User: The target is a bacterial formyl transferase N-terminal domain-containing protein.

Target sequence: MILARYMQILSNKMCKDFYGKIINIHHSFLPSFKGAKPYHQAYEKGVKILGATAHYVSSELDEGPIIDQSVERVNHSKTPRDLELIGRDLESITLARAVKYHIERRIFINNSKTVIFN

Starting nanobody, numbered sequentially along its chain: QVQLVESGGGVVQTGDSLMLSCTVSGHTSSIFAVGWFRQTPRKQREFVAAIFWDEPILIYGNSVKGRFTVSRDNAKNMVYLRMNSLKPEDTAVYFCAVLLKLGPRLLLASGYDYWGQGTQVTVSS

This is the structural model for those sequences.
């Protein structure tokens, strides 16, 4: 009786952990930029690296663990529009990999950090 | 091989809610995910949200986080987009689209294989 109830509680928790996950993607710059047009600000600052970060977002957590990140070097020959296009592609690729890891059950969460198994 | 029909568009006021529906028919066993995109005149289609067909994974675009939710009813082959706290900036033609295979263009219209005709949403001030 007690063991069966405990097993049911664990099963519900596991189902909740695997269902309804929201995966978020955003640009990652160093330095970070506030406001509109972050890629224009990146151009004006002359950044050498564009980044993208994919992470979980859950109703049980205010902050989600990072799943994957990507970076790409850029240089002075890139216009703000070039940076935006590169950044959009980088975000899409990073998100697709994060989704693949999730679907393949390769992501394990410990204390708001992820471990990705190959 | 897959047909998509959007419905539920219309004219609403700022702050209102609206729910769009996407009816999916045809060879539905091949579907990996359904995405919502929107397009204003002279702009490329912008990713709004996506839901996976057999996985409980939800993806939201940055401009709609916290305001929009995507859901599905696989028994009815329906996908929904509930839009809350609507703004004039949300005015667009909304499309649902099918992704047959996970690839690097998950957030891009060019990565999607079949498209609906679109439904107009107009948010007046």
């Amino acid at each position: 009786m007690i063991l069966a109830r405990y097993m049911q509680i664990l099963s519900n928790k596991m189902c909740k952990d695997f269902y309804g996950k929201i995966i978020n993607i955003h640009h990652s710059f160093l330095p970070s930029f506030k406001g509109a047009k972050p890629y224009h600000q990146a151009y004006e600052k002359g950044v050498k690296i564009l980044g993208a970060t994919a992470h979980y977002v859950s109703s049980e957590l205010d902050e989600g663990p990072i799943i994957d990140q990507s970076v790409e070097r850029v240089n002075h020959s890139k216009t703000p529009r070039d940076l935006e296009l590169i950044g959009r592609d980088l975000e899409s690729i990073t998100l697709a990999r994060a989704v693949k890891y999730h679907i393949e059950r390769r992501i394990f969460i410990n204390n708001s950090k992820t471990v990705i198994f190959n | 091989q897959v047909q998509l029909v959007e419905s539920g568009g219309g004219v609403v006021q700022t702050g209102d809610s609206l729910m769009l529906s996407c009816t999916v028919s045809g060879h539905t066993s091949s579907i990996f995910a359904v995405g919502w995109f929107r397009q204003t005149p002279r702009k490329q289609r912008e990713f709004v949200a996506a839901i996976f067909w057999d996985e409980p994974i939800l993806i939201y675009g940055n401009s709609v986080k916290g305001r929009f939710t995507v859901s599905r009813d696989n028994a009815k082959n329906m996908v929904y987009l509930r839009m809350n706290s609507l703004k004039p900036e949300d005015t667009a033609v909304y499309f649902c689209a099918v992704l047959l295979k996970l690839g690097p263009r998950l957030l891009l219209a060019s990565g999607y294989d079949y498209w609906g005709q679109g439904t107009q949403v107009t948010v007046s001030s």

Expert: Every structure and every effect on binding here is a computed prediction, not a measurement.

User: What does the swap L108F, in the binder's CDR3, do in the first trial?

Expert: Computed binding goes down sharply. Binder Leu108 only grazes target Arg88, Asp89 and Ser92, and with the larger phenylalanine the nanobody cannot be placed reliably, so there are no new contacts to explain the loss. The starting sequence remains the working design, against which each swap is judged.

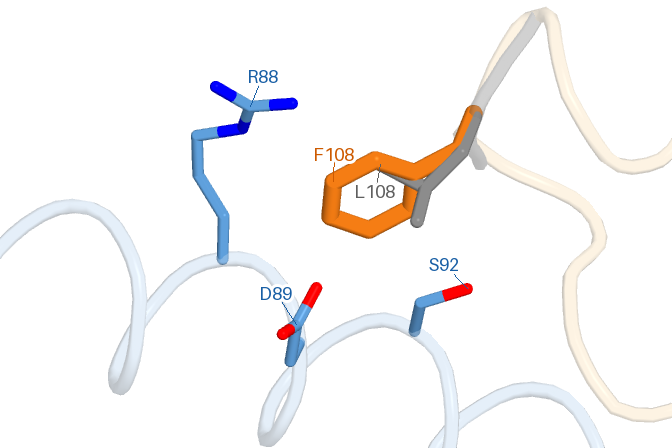
L108F is overlaid on the earlier pose beside target Arg88, Asp89 and Ser92, with the old side chain gray, the new one orange and target residues blue. In every panel, a dashed line is a polar contact in that particular model; only those that persist from model to model count as bonds in the text.

User: What about G103E, in the same loop?

Expert: Predicted binding is about the same, and the swap is not kept. Like the glycine, binder Glu103 just brushes target Ala96. Elsewhere, binder Leu108 gains packing against target Arg88, while binder Pro56 loses its backbone hydrogen bond to target Lys21 and binder Ile59 leaves target Ile23.

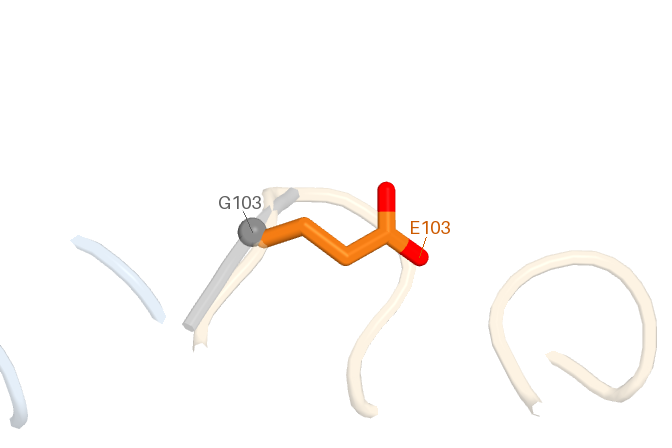
G103E is shown with no target residue near enough to draw.

User: How does P104S fare?

Expert: The modelled interface deteriorates, so proline stays. Binder Ser104 keeps the backbone hydrogen bond to target Ser92, but in CDR2, Pro56 and Leu58 lose their backbone bonds to target Lys21, and Ile59 comes off target Ile23. Proline's rigid ring may hold CDR3 in a shape that helps seat the whole binder.

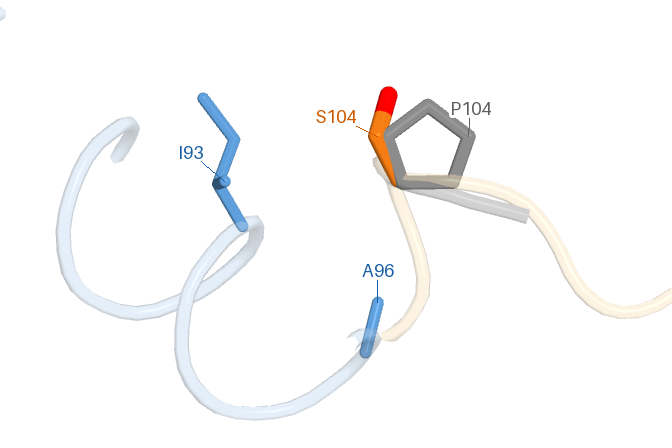
P104S appears beside target Ile93 and Ala96.

User: And L58Q, in CDR2?

Expert: Computed binding hardly changes, and the working design keeps leucine. Binder Leu58 forms backbone hydrogen bonds with target Lys21 and Ile23 and rests against Ile22, whereas the polar glutamine only skims Ile22 and Ile23. Binder Pro56 also loses its bond to target Lys21, and binder Ile59 its packing on target Ile23. The contacts do not explain why these losses cost so little.

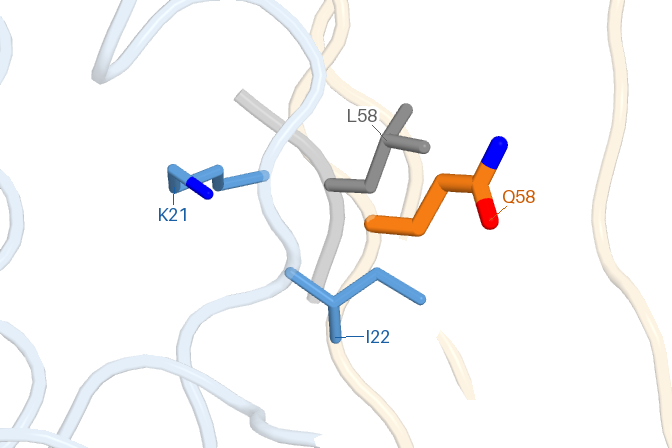
L58Q is drawn with target Lys21 and Ile22.

User: What happens with P56M and L107N together?

Expert: The variant is predicted to bind far more weakly and is set aside, with no dependable pose. Binder Pro56 lies against target Tyr19 and bonds to the Lys21 backbone, while binder Leu107 covers target Glu91, Ser92 and Leu95. Methionine may loosen CDR2, and polar asparagine may suit that helical patch poorly, but the two effects cannot be separated.

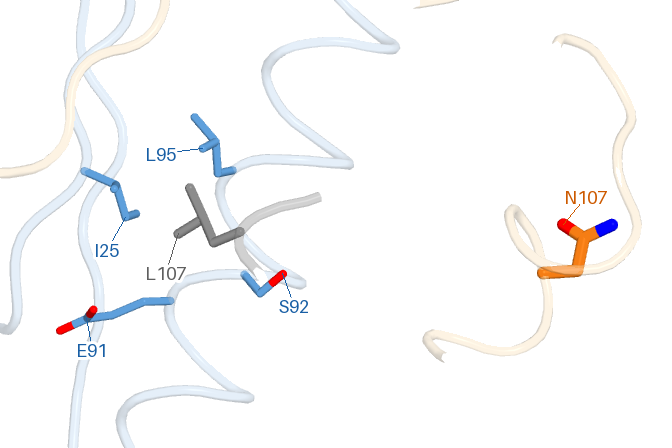
L107N is overlaid on the earlier pose near target Ile25, Glu91, Ser92 and Leu95.

User: What does G103L do?

Expert: The modelled interface deteriorates badly, so glycine stays. The light contact of binder Gly103 with target Ala96 gives way to a complex too uncertain to read. Since glutamate is tolerated here, size alone is an unlikely cause, and a hydrophobic side chain may instead favor a different loop shape.

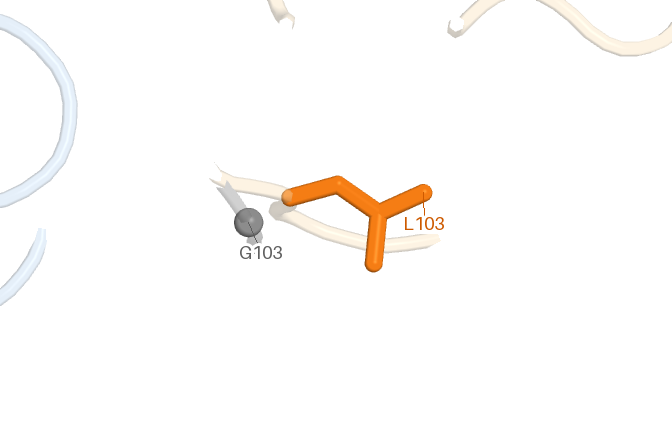
G103L is shown without target residues, as none lies close enough.

User: How about L58Y?

Expert: Computed binding holds level, and the swap is not carried forward. Binder Tyr58 makes the same backbone hydrogen bonds to target Lys21 and Ile23 as leucine, and the same packing against Ile22. Together with the glutamine result, this suggests that the side chain here matters little.

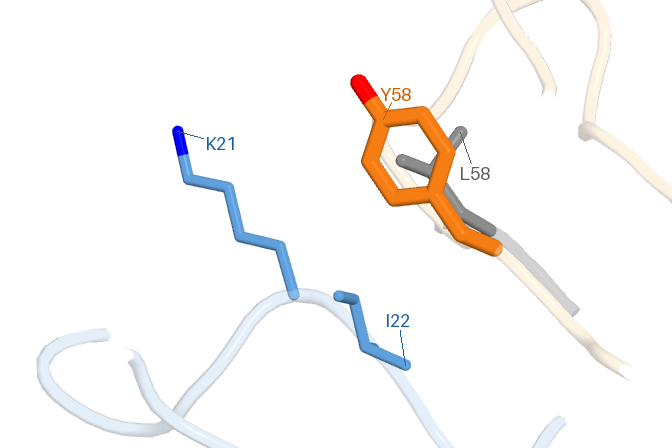
L58Y appears next to target Lys21 and Ile22.

User: What is the result for P104F?

Expert: The nanobody is predicted to bind more weakly, and proline is retained. Binder Pro104 hydrogen-bonds through its backbone to target Ser92, but the phenylalanine variant has no trustworthy placement. A small polar residue and a large aromatic one both fall short, which points to proline's backbone constraint as the useful feature.

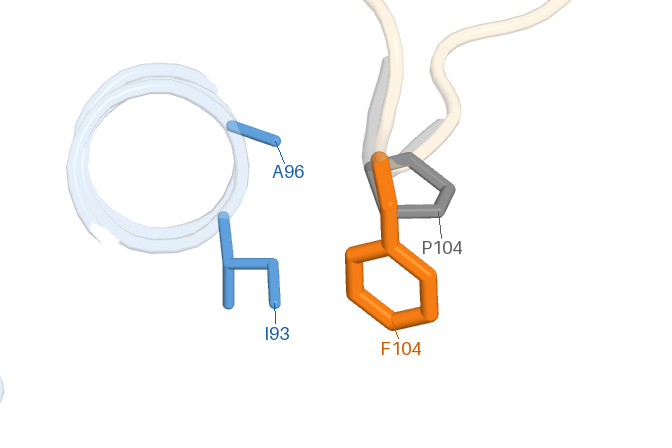
P104F is drawn beside target Ile93 and Ala96.

User: And I57N combined with P104S?

Expert: Computed binding goes down steeply, and neither swap is kept. Binder Ile57 nestles against target Ile23, His102 and Ile103, and binder Pro104 bonds to target Ser92, but the variant's contacts cannot be assigned. P104S alone does less harm, so putting polar asparagine in that largely hydrophobic patch probably adds to the loss.

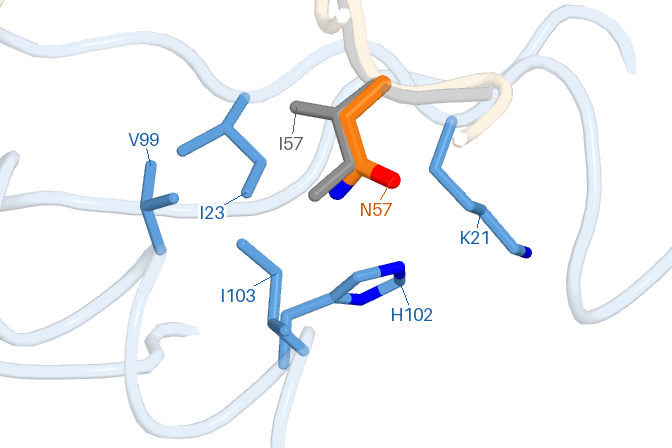
I57N is overlaid on the earlier pose among target Lys21, Ile23, Val99, His102 and Ile103.

User: What comes of I57L with R105K?

Expert: The modelled interface improves, and both swaps enter the working design. Binder Leu57 keeps target Ile23 and His102, gives up Ile103, and adds Lys21 and Val99. Nearby, binder Glu55 gains packing on target His102. In CDR3, Lys105 only grazes target Ser92, as the arginine does. Leucine's different branching may fit the hydrophobic patch better, though this trial isolates neither swap.

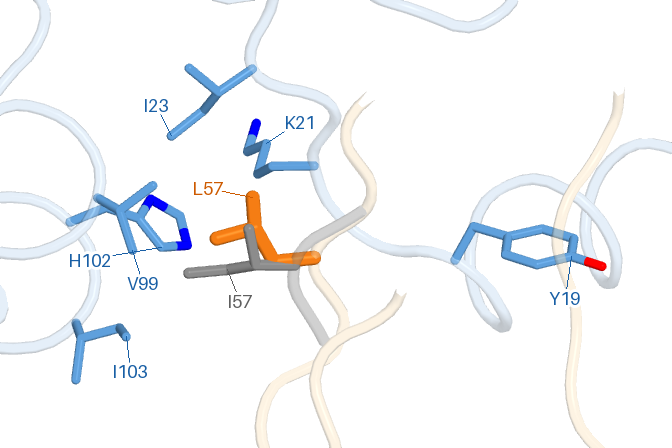
I57L is shown among target Tyr19, Lys21, Ile23, Val99, His102 and Ile103.

User: From there, what do L57F and P104N do?

Expert: This pair is predicted to bind much more weakly and is dropped. No reliable pose emerges to compare with the packing of binder Leu57 or the bond from binder Pro104 to target Ser92. Phenylalanine may be too bulky for the patch around target Ile23 and Val99, and other replacements of this proline hurt, so either swap could be responsible.

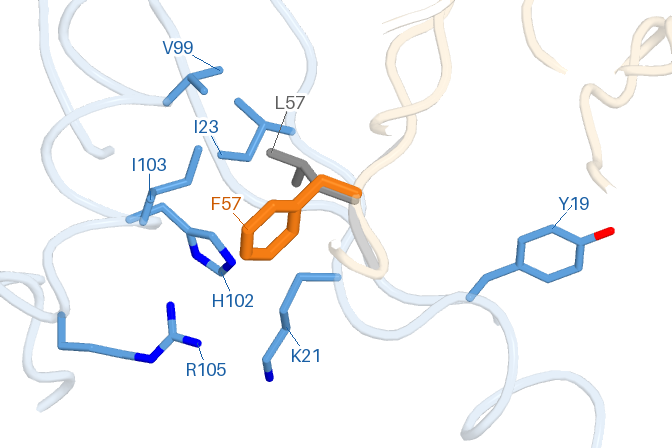
L57F is overlaid on the earlier pose, with target residues including Lys21, Ile23, Val99 and His102.

User: How does L107P turn out?

Expert: Computed binding goes down, so leucine stays. Binder Pro107 still touches target Ser92 and Leu95, but loses Glu91 and the backbone hydrogen bond to Ser92. Binder Leu106 also loses its bond to that serine, and both it and binder Leu102 part from target Ala96. Proline has no backbone NH to donate, which plausibly upsets this hydrogen-bonded stretch.

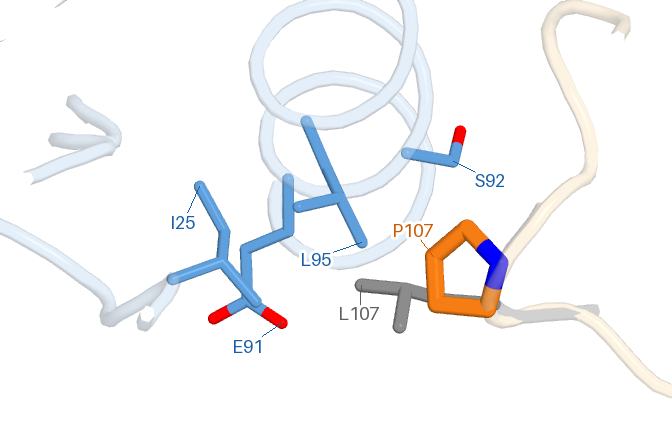
L107P appears with target Ile25, Glu91, Ser92 and Leu95.

User: What does L108F do on the current working design?

Expert: The nanobody is predicted to bind more tightly, and Phe108 joins Leu57 and Lys105 in the working design. Binder Leu108 here rests only on target Ser92, while the broader ring spans Arg88, Asp89 and Ser92. Binder Lys105 also gains a salt bridge to target Asp89. The same swap is strongly unfavorable in the starting sequence, so its benefit appears to depend on I57L, R105K or both.

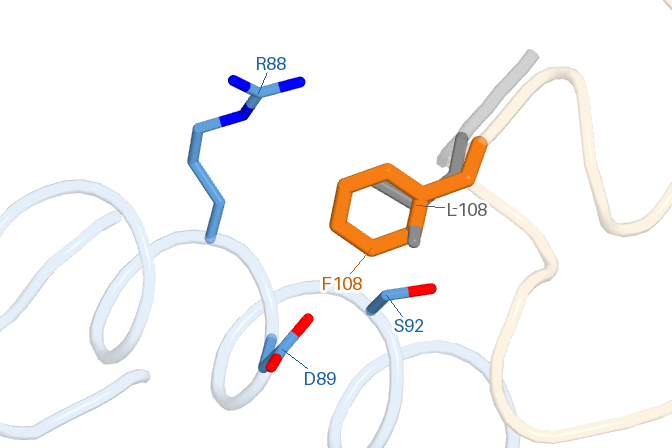
L108F is drawn against target Arg88, Asp89 and Ser92.

User: And L102F together with F108Y?

Expert: The modelled interface deteriorates greatly, and both swaps are discarded. Binder Phe102 meets the same target Ala96, Val99 and Lys100 as leucine. Binder Tyr108 keeps target Ser92 but trades packing on Arg88 and Asp89 for a hydrogen bond to the Arg88 backbone.

The pose shifts, bringing binder Ile59 onto target Ile23 but breaking the links from binder Lys105, Leu106 and Glu55 to target Asp89, Ser92 and Ile103, respectively. Either the added bulk or the new hydroxyl could drive that movement.

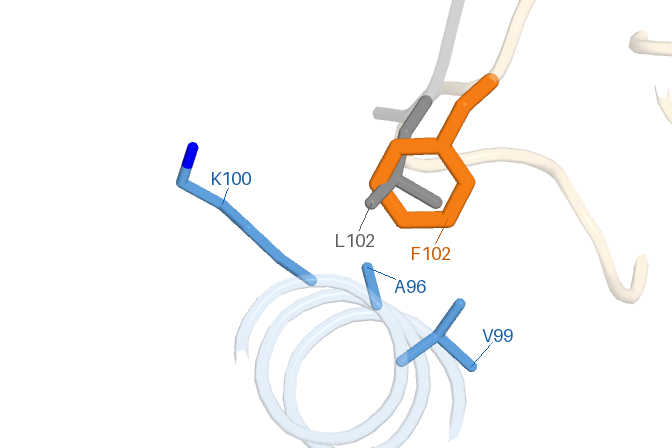
L102F is shown beside target Ala96, Val99 and Lys100.

User: What about G103F?

Expert: Computed binding goes down a long way, leaving the working design unchanged. Binder Phe103 has no more than glycine's glancing contact with target Ala96. The binder moves, its Leu106 and Leu107 lose their backbone bonds to target Ser92, and its Phe108 leaves target Asp89. As with leucine here, a hydrophobic side chain seems to disturb how the loop sits.

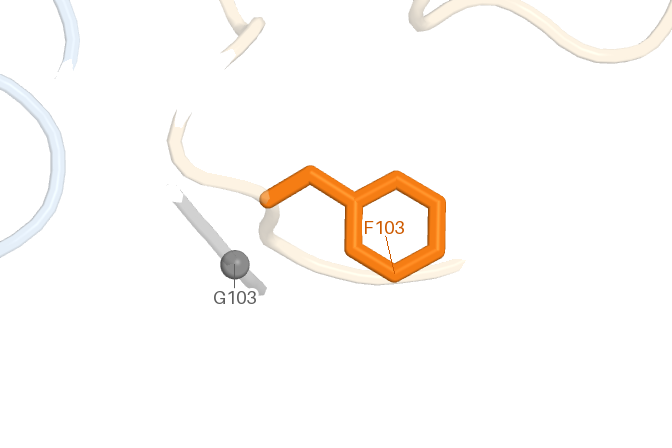
G103F is pictured with no target residue within drawing range.

User: How do F52Y and F108K fare?

Expert: The variant is expected to bind far more weakly and is not kept. Binder Phe52, in CDR2, leans on target Val99, and binder Phe108 covers target Arg88, Asp89 and Ser92, but the variant's placement is uncertain. A hydroxyl beside the valine could be unfavorable, as could a positive charge near the arginine, and the trial cannot tell these apart.

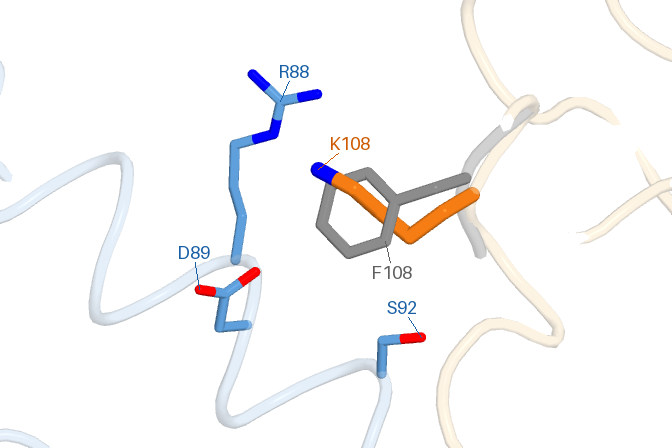
F108K is overlaid on the earlier pose near target Arg88, Asp89 and Ser92.

User: What does L57Y do?

Expert: The modelled interface deteriorates severely, so leucine remains. Binder Leu57 sits against target Ile23, Val99 and His102, whereas tyrosine reaches only Ile103 in a shifted pose. Binder Glu55 loses target Ile103 and its salt bridge to target Arg105, and binder Leu58 loses its backbone bond to target Lys21. The patch probably lacks room for the large ring.

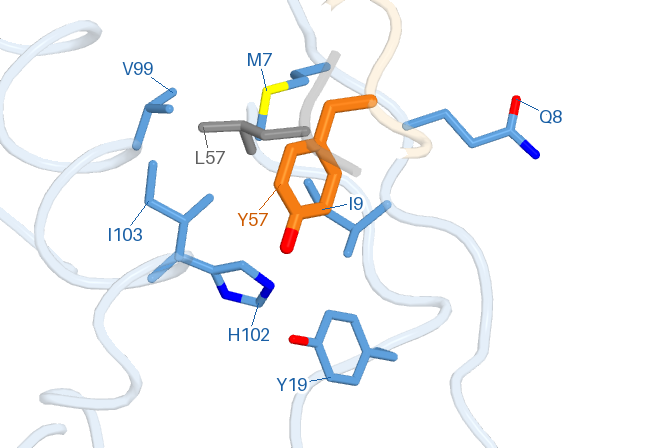
L57Y appears with target residues including Tyr19, Val99, His102 and Ile103.

User: And P56T with L106F?

Expert: Computed binding goes down heavily, and neither swap is adopted. Binder Pro56 only skims target Lys21 in this design, and threonine adds merely faint contact with Gly20 and His102. Binder Phe106 keeps the backbone bond to target Ser92 and the packing on Leu95, but loses Ala96. Binder Glu55 also loses target Ile103 and its salt bridge to target Arg105. A reshaped CDR2 or a poorly fitting ring could each contribute.

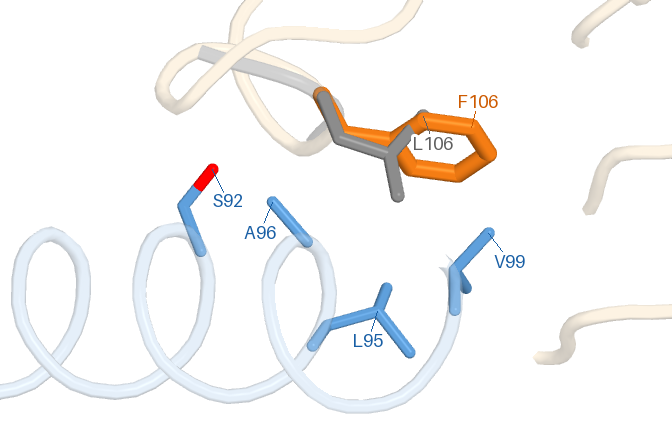
L106F is drawn with target Ser92, Leu95, Ala96 and Val99.

User: Which design is best overall?

Expert: It is the working design carrying I57L, R105K and L108F. It is predicted to bind much more tightly than the start, with moderate confidence in the modelled interface.

Final sequence: QVQLVESGGGVVQTGDSLMLSCTVSGHTSSIFAVGWFRQTPRKQREFVAAIFWDEPLLIYGNSVKGRFTVSRDNAKNMVYLRMNSLKPEDTAVYFCAVLLKLGPKLLFASGYDYWGQGTQVTVSS

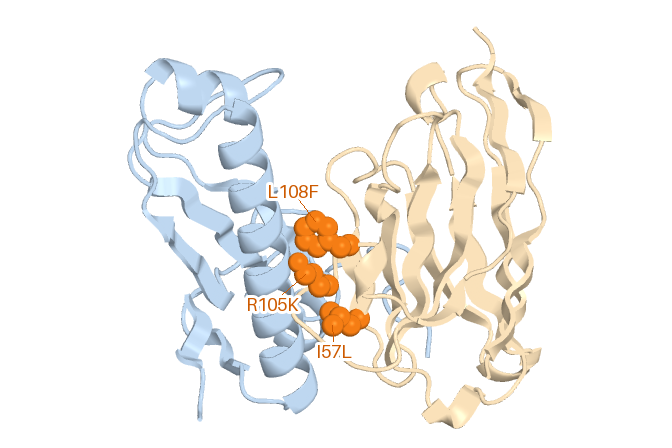
The whole final complex shows the target in pale blue and the binder in pale orange, with the I57L, R105K and L108F side chains as orange spheres.

User: What does this target want from a binder?

Expert: The predictions favor hydrophobic packing along the target's helical surface from Arg88 to Ile103, with a salt bridge near each end.

In CDR2, they favor a medium-sized aliphatic residue at position 57, with leucine facing target Ile23, Val99 and His102. Beside it, binder Phe52 covers target Val99 and binder Glu55 pairs with target Arg105. Binder position 58 bonds through its backbone to target Lys21 and Ile23 and tolerates varied side chains.

In CDR3, they favor Pro104 and retain leucines at 102, 106 and 107, with the backbone at 104, 106 and 107 bonded to target Ser92. Once binder Leu57 and Lys105 are present, phenylalanine is preferred at 108, where it covers target Arg88, Asp89 and Ser92 while the lysine pairs with Asp89.

On the binder, the predictions argue against tyrosine at 57, bulky hydrophobic residues at 103, replacing Pro104, and proline at 107. Asparagine or phenylalanine at 57, aromatics at 102 or 106, and tyrosine or lysine at 108 also look risky, though that evidence comes only from paired swaps.